Client: The binder covers a mostly helical surface of an ankyrin repeat domain-containing protein from Bacteroidota, where hydrophobic side chains lie among lysines, glutamates and an arginine. The target is: MIQLYDYPVKILLALEMAISGKHEFARWLLDNNYPELAALANAIRGDKKAIEWLLDHGFQHFAAFDAASVDDDQALAWLKRYDFEFLVILAQASRGDQDSINWLNNRELKIFVRIAKQIKFFVDGQTFDYHKMPF

The starting design, a 93-residue minibinder, is: MDDFDLDDDENDEYREFFDYLLLDIYDFLRRNGINPFDSFDELLEYIEDNGVPEFFSSLSPEDIEDIEDHFGPNTVEFFELLHRAILEEEDFQ

This is the structural model for those sequences.
Amino acid sequence: MIQLYDYPVKILLALEMAISGKHEFARWLLDNNYPELAALANAIRGDKKAIEWLLDHGFQHFAAFDAASVDDDQALAWLKRYDFEFLVILAQASRGDQDSINWLNNRELKIFVRIAKQIKFFVDGQTFDYHKMPF
Amino acid sequence: MDDFDLDDDENDEYREFFDYLLLDIYDFLRRNGINPFDSFDELLEYIEDNGVPEFFSSLSPEDIEDIEDHFGPNTVEFFELLHRAILEEEDFQ
């Protein structure tokens, strides 16, 4: 089962850019035989069809990571149970957990610190104004 | 306080990744006897003046094929997209 740390830096940078909303990078990933990363970026950004695609194609750990990176503690527990330790750290960093961010920085995993920041930035933008929505 | 801020430092990091990845291309070409510039800094200046497509179009189709065999398909397009994204985040001083 492929892990996020198995991808080259170039591919992870494309993933980060796709998570930031730069759709041309999600398309590039799809066109370059990384549909699972295009799907992960879209899932993080709220596309429920992308979540279904991950589950249907054997990327359950990426679907669990997406849920865990927001607030789903059952998904986080699932990742721990099945020994996806890196995804646990990354999901916690995506929530702003300082120990996990430090863990990544201490190992000079700069691209993953950036991915975590992008996820947190997107998620914070969605949930911060929840109570102020006009409808 | 949120220590996890997405600001100007992040665009500098994109430049660092761009330079890092492009240096691999430059070093690959030099190891294969293709030496279009005297230094990596000269390549970076060329790209700032002319753009990424102009640099890659200066290489032979065989050299492009060798790059994409080594670094993966559509590597040229990736650099074009990344450079454009960096420029869009900068005010183009």
């Amino acid at each position: 089962m492929i892990q996020l740390y198995d991808y080259p830096v170039k591919i992870l940078l494309a993933l980060e850019m796709a998570i930031s909303g730069k759709h041309e990078f999600a398309r590039w990933l799809l066109d370059n035989n990384y549909p699972e990363l295009a799907a992960l970026a879209n899932a993080i950004r709220g596309d429920k069809k992308a979540i279904e695609w991950l589950l249907d194609h054997g990327f359950q750990h990426f679907a669990a990571f997406d849920a865990a990176s927001v607030d789903d503690d059952q998904a986080l527990a699932w990742l721990k149970r099945y020994d996806f330790e890196f995804l646990v750290i990354l999901a916690q960093a995506s929530r702003g957990d300082q120990d996990s961010i430090n863990w990544l920085n201490n190992r000079e995993l700069k691209i993953f610190v950036r991915i975590a920041k992008q996820i947190k930035f997107f998620v914070d933008g969605q949930t911060f104004d929840y109570h102020k929505m006009p409808f | 306080m949120d220590d996890f801020d997405l600001d100007d430092d992040e665009n500098d990091e994109y430049r660092e990744f761009f330079d890092y990845l492009l240096l691999d291309i430059y070093d690959f070409l030099r190891r294969n006897g293709i030496n279009p510039f005297d230094s990596f800094d000269e390549l970076l200046e060329y790209i700032e003046d002319n753009g990424v497509p102009e640099f890659f179009s200066s290489l032979s189709p065989e050299d492009i094929e060798d790059i994409e065999d080594h670094f993966g398909p559509n590597t040229v397009e990736f650099f074009e997209l990344l450079h454009r994204a960096i420029l869009e985040e900068e005010d183009f001083q």

Consultant: All the structures and outcomes here come from computational prediction, so real binding may differ.

Client: What happens with F71M and A85V? Binder F71, in helix 4, hydrogen-bonds through its backbone to target K10, and A85, in helix 5, rests against target K22.

Consultant: The modelled interaction gets weaker, so the starting design stays. M71 keeps the backbone bond, and V85 reaches target M17 and F25 as well as K22. These contacts don't explain the loss.

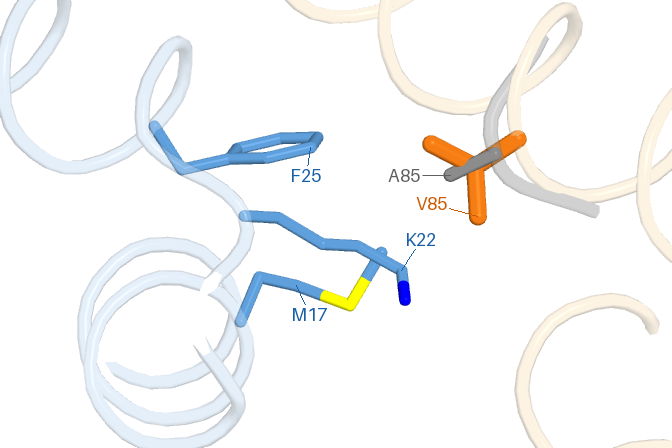
A85V beside target M17, K22 and F25, with the old side chain gray, the new one orange and target residues blue. Throughout, dashed lines are the polar contacts of just the one model drawn; the discussion ignores those that don't recur across predictions.

Client: And P73S? That loop proline only grazes target W28 and N32.

Consultant: It weakens the predicted interaction. Serine is just as peripheral, while binder E13 loses its packing on target K110. Proline's rigidity may help position the binder.

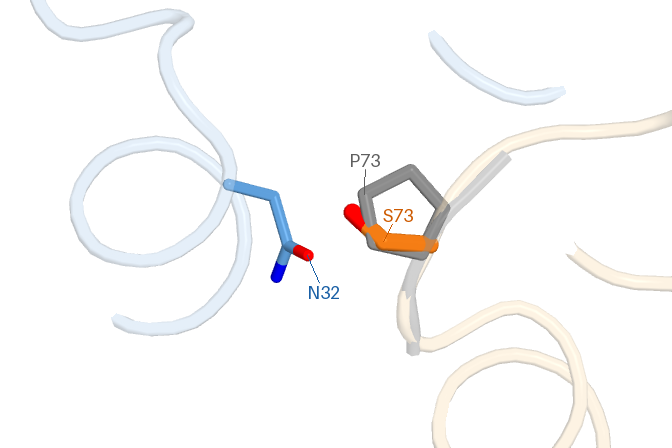
P73S near target N32.

Client: Consider E10Q with F17L, both in helix 1. E10 makes a backbone hydrogen bond to target R114, and F17 nestles among target V9, L13, K110, I111 and R114.

Consultant: This variant is also modelled as weaker. Q10 bonds to target Q118 instead, and L17 keeps only L13 and R114. Leucine may underfill that patch, though either mutation could be responsible.

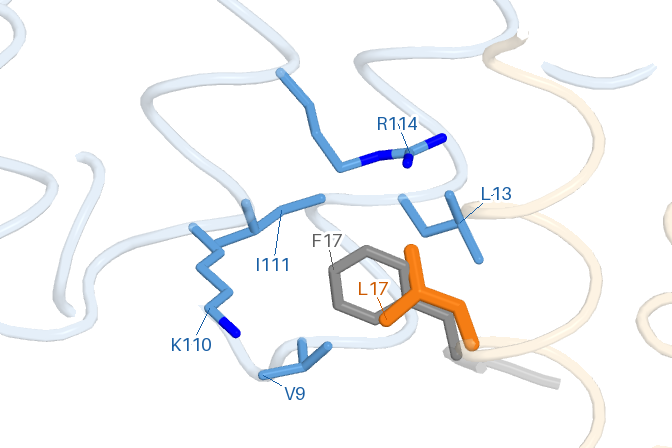
F17L among target V9, L13, K110, I111 and R114.

Client: What about E10Y with A85V, replacing the residues that touch target R114 and K22?

Consultant: The modelled interaction gets stronger, making this the best design so far. Y10 keeps the backbone bond, adds hydrogen bonds to target E16, Q118 and the R114 backbone, and lies against R114 and K117. V85 again adds target M17 and F25. Tyrosine probably suits the site because its ring can cover long charged side chains while its hydroxyl bonds, but neither mutation is isolated.

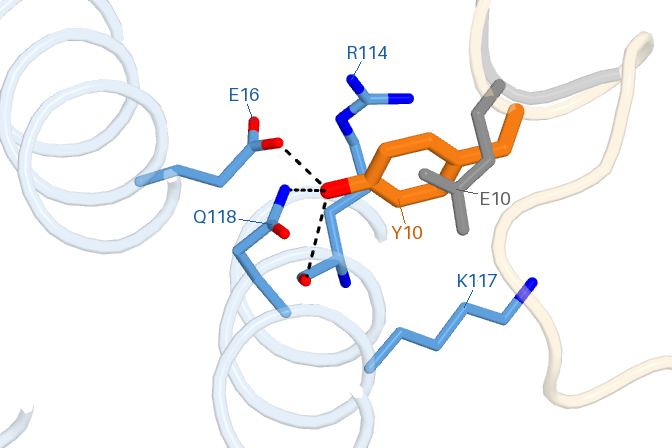
E10Y with target E16, R114, K117 and Q118.

Client: From there, take Y10Q, F17L and E77V. Y10 holds that network, F17 fills the patch around target L13, and E77, in helix 5, leans on target W28.

Consultant: The prediction is a much weaker interaction. Q10 and V77 only brush the target, and L17 retains just L13. Thinning three contacts together probably costs too much.

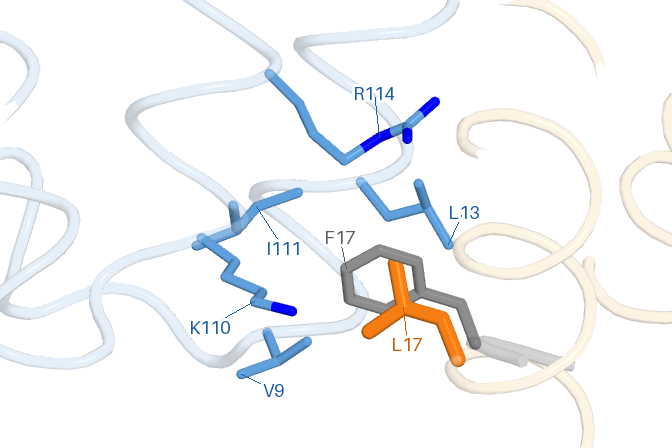
F17L against target V9, L13, K110, I111 and R114.

Client: How does N74K fare? This loop asparagine touches target W28 and N32, bonding to W28 through the backbone and also to N32.

Consultant: The modelled interaction weakens sharply. K74 touches only N32, both hydrogen bonds vanish, and binder Y10 loses bonds too. A long, charged side chain may unsettle this loop and shift the binder.

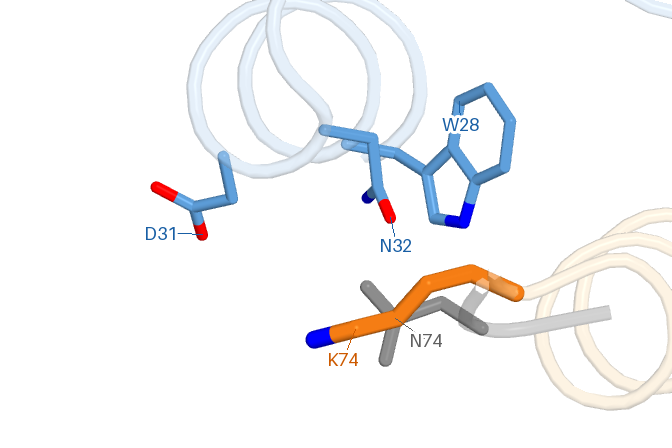
N74K near target W28, D31 and N32.

Client: And D5W, F17Q and F71S? Loop residue D5 skims target K117, F17 sits in its patch, and F71 bonds to target K10.

Consultant: The interaction comes out far weaker, with no reliable placement of the binder. Polar glutamine plausibly suits target V9, L13 and I111 poorly, but the other mutations may contribute.

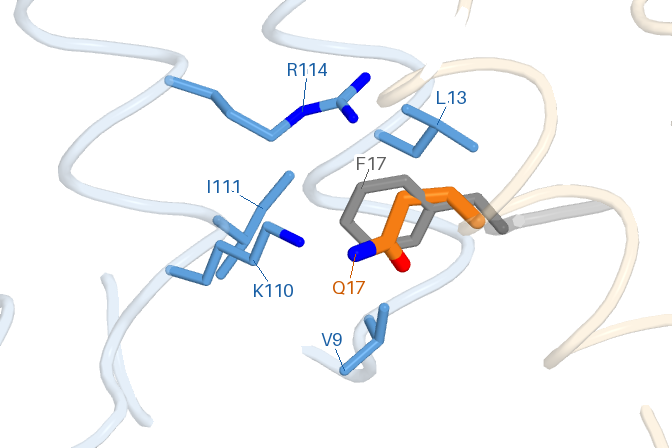
F17Q with target V9, L13, K110, I111 and R114.

Client: What of D2M with Y14W? D2 now has no lasting contact, while Y14, in helix 1, lies on target L13, M17 and R114 and bonds to target E16.

Consultant: Predicted binding gets much weaker, and the binder's position becomes uncertain. Tryptophan may be too bulky beside binder Y10, although D2M cannot be excluded.

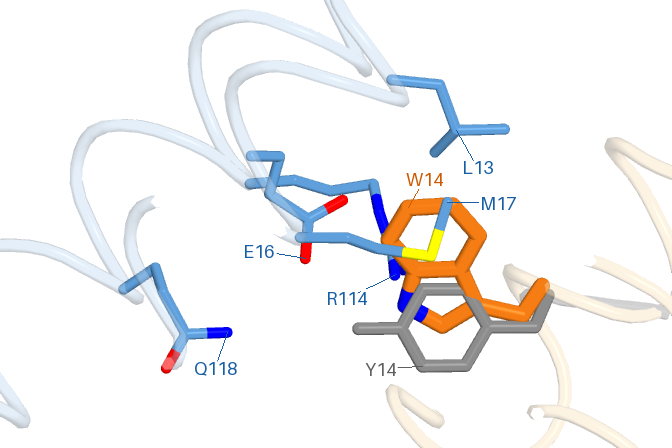
Y14W, overlaid on the earlier pose, with target L13, E16, M17, R114 and Q118.

Client: Take D3P, F4M and L81E. In the opening loop, D3 makes a backbone bond to target K117, and F4 covers target I101, A116, K117 and K120. L81, in helix 5, contacts target E24, F25 and W28.

Consultant: Together they greatly weaken the modelled interaction, leaving no trustworthy arrangement. Proline lacks a backbone NH, methionine gives up a ring, and glutamate brings like charge toward target E24. Any of these could matter.

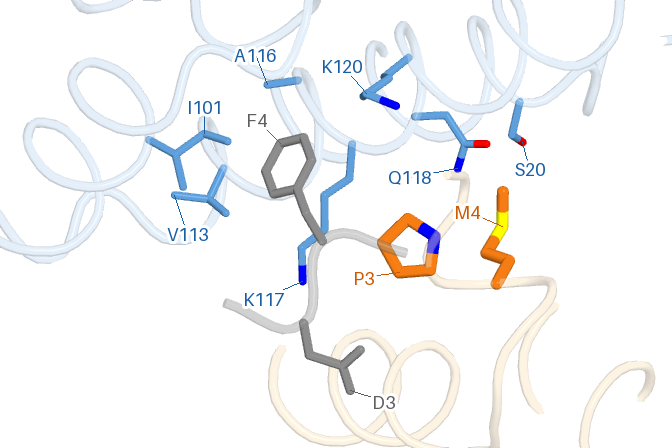
F4M and D3P, overlaid on the earlier pose, near target I101, A116, K117 and K120.

Client: What does Y14T do, replacing the ring that lies on target L13, M17 and R114?

Consultant: It strengthens the modelled interaction and gives the best design so far. T14 gives up the old contacts and hydrogen-bonds to target R114. Binder Y10 leaves K117 but gains packing on target E16 and another bond to R114. The smaller neighbour probably lets Y10 settle better.

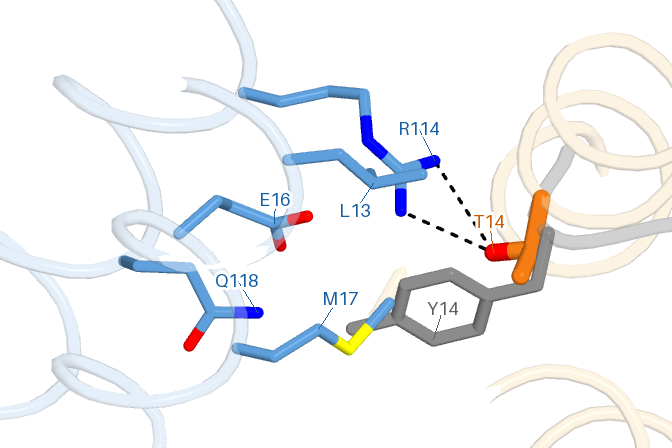
Y14T with target L13, E16, M17, R114 and Q118.

Client: How about D3N, T14M and F78A? D3 now lacks a steady partner, T14 bonds to target R114, and F78, in helix 5, sits among target K10, A14, F25 and W28.

Consultant: The predicted interaction is far weaker, and no dependable complex emerges. Alanine would leave a hydrophobic gap, and methionine cannot replace threonine's hydroxyl, though their shares are unknown.

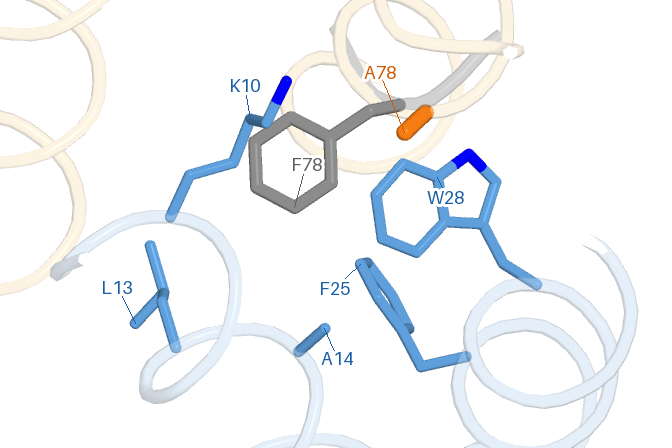
F78A, overlaid on the earlier pose, with target K10, L13, A14, F25 and W28.

Client: And F17H, N74D and L81K? F17 contacts the patch around target L13, N74 touches target W28 and N32, and L81 meets target E24, F25 and W28.

Consultant: Modelled binding weakens greatly, without a convincing placement. Three contact residues become more polar or charged, which may cost hydrophobic burial.

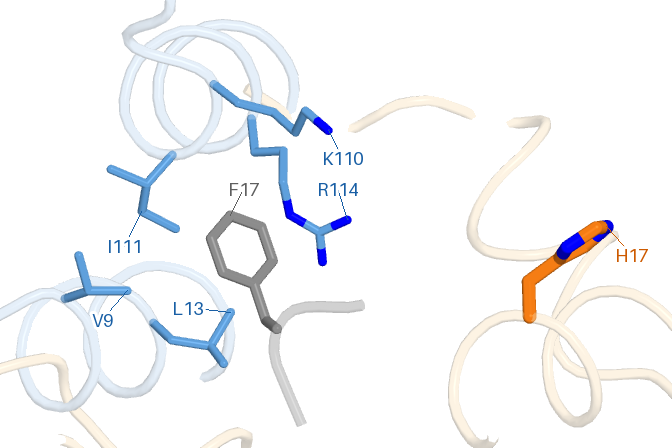
F17H, overlaid on the earlier pose, with target V9, L13, K110, I111 and R114.

Client: What about Y10N, F17I and F78I? Y10 bonds to target E16, R114 and Q118, while the phenylalanines flank target L13.

Consultant: The result is a far weaker predicted interaction, with the docking unresolved. Three aromatic rings go at once, and the shorter replacements probably cannot span the same surfaces.

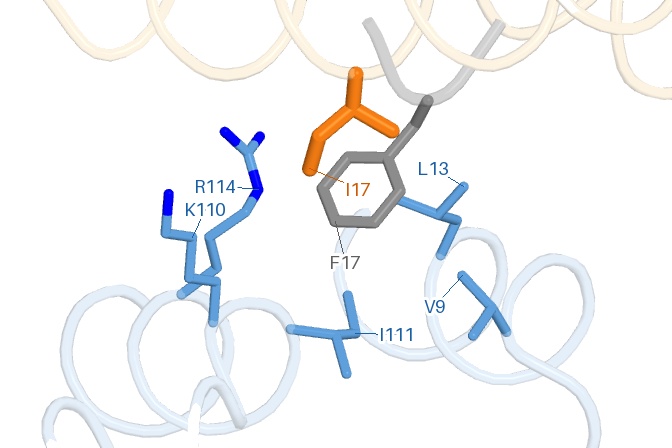
F17I with target V9, L13, K110, I111 and R114.

Client: Consider F71L with R84K. F71 has its backbone bond to target K10, and R84, in helix 5, forms a salt bridge with target E24.

Consultant: The modelled interaction gets weaker. L71 preserves the bond, but K84 has no stable contact despite keeping the charge. The lost bridge may matter, as may the ring at 71, since every variant replacing it is predicted weaker.

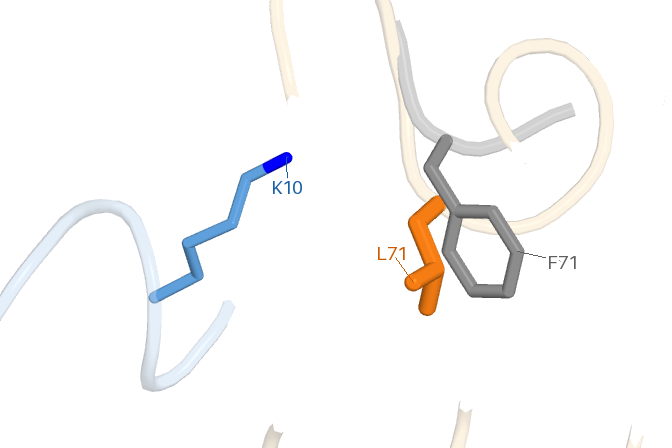
F71L beside target K10.

Client: And Y10M with T75A? Y10 bonds to target E16, R114 and Q118, and T75, in helix 5, to target K10.

Consultant: They make the predicted interaction much weaker and the binder's placement unreliable. Each removes a hydroxyl, so lost hydrogen bonds are a plausible cause.

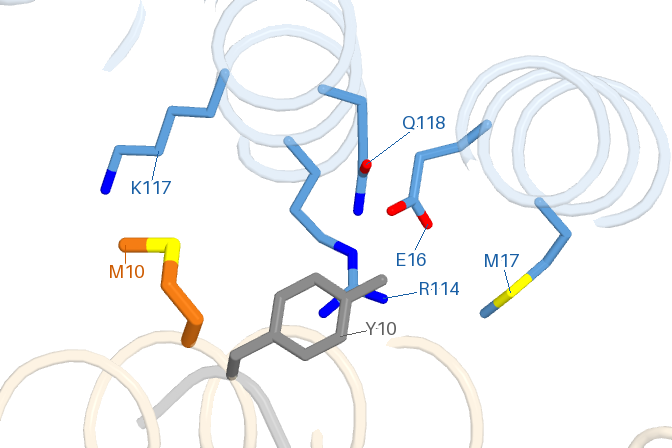
Y10M, overlaid on the earlier pose, with target E16, M17, R114, K117 and Q118.

Client: How does E13P do? E13, in helix 1, rests on target K110 and forms a salt bridge with target R114.

Consultant: A large weakening follows in the model. P13 scarcely reaches R114, and binder Y10 loses its contacts with target E16 and its backbone bond to R114. Proline removes the charge and probably distorts the helix.

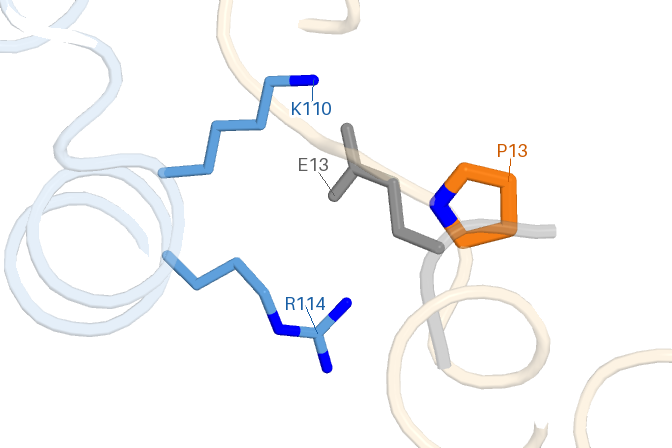
E13P near target K110 and R114.

Client: What happens with L81H, where leucine touches target E24, F25 and W28?

Consultant: The modelled interaction is essentially unchanged, so leucine stays. H81 keeps E24 and F25 but not W28, suggesting that this position tolerates some polarity.

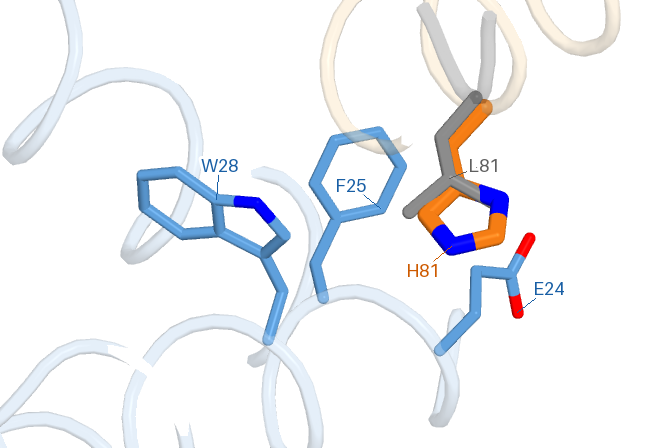
L81H with target E24, F25 and W28.

Client: And Y20A, N74G and L81M? Y20, in helix 1, has no regular target contact, N74 bonds to target W28 and N32, and L81 meets target E24, F25 and W28.

Consultant: Here the modelled interaction grows stronger, and all three carry into the best design so far. A20 makes no steady contact either, G74 keeps only the backbone bond to W28, and M81 retains leucine's partners. Glycine might ease the turn, or methionine fit more closely, but the contacts don't account for the gain.

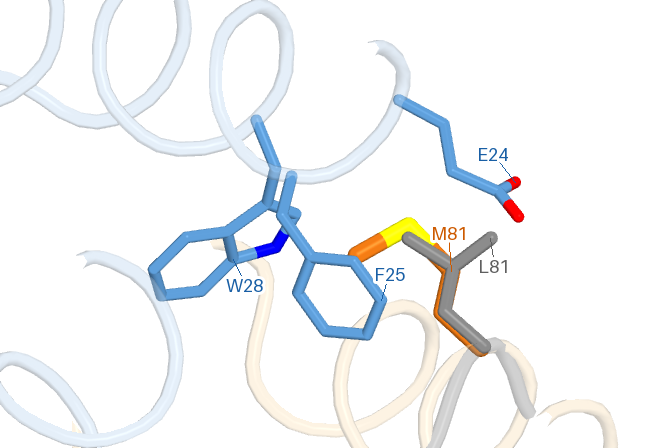
L81M with target E24, F25 and W28.

Client: What about P61D with D66N? Both lie in helix 4, without steady target contacts.

Consultant: The predicted interaction stays about the same, and neither is kept. The new residues also stand clear of the target, which likely explains it.

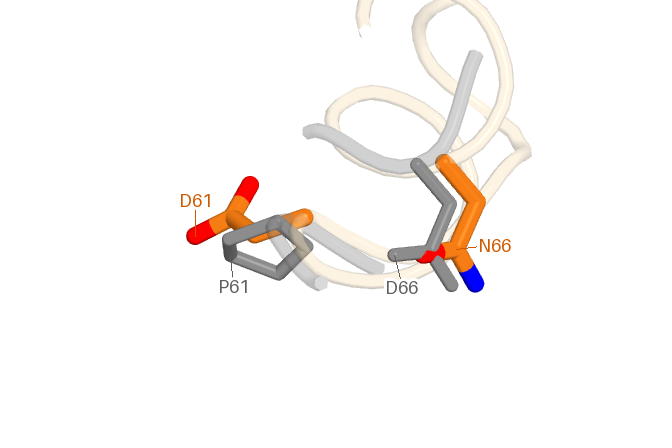
P61D and D66N, with no target residue close enough to draw.

Client: Which design is best overall, and what does this target want?

Consultant: The best carries E10Y, Y14T, Y20A, N74G, L81M and A85V. Its interface is confidently predicted, and its modelled interaction is far stronger than at the start. Its sequence is: MDDFDLDDDYNDETREFFDALLLDIYDFLRRNGINPFDSFDELLEYIEDNGVPEFFSSLSPEDIEDIEDHFGPGTVEFFEMLHRVILEEEDFQ

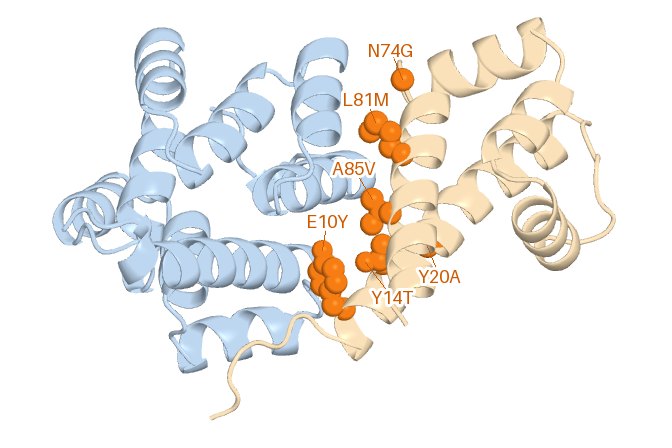
The final complex, with the target pale blue, the binder pale orange and the changed side chains as orange spheres.

Consultant: The predictions favor aromatic rings at binder F17, against target V9, L13 and I111, and F78, against target L13, A14, F25 and W28. Binder F4 covers target I101, while M81 and V85 add hydrophobic contact around target F25.

Around target R114, they favor tyrosine at binder position 10, a small hydroxyl-bearing residue at 14 and glutamate at 13. Elsewhere, they favor keeping binder T75's hydroxyl toward target K10, the backbone bonds from F71 and G74 to target K10 and W28, and P73 in the loop.

They disfavor proline at binder position 13, lysine at 74 and serine at 73. Shrinking the interface rings, making them polar or enlarging position 14 also looks unfavorable, though that evidence comes from combined mutations.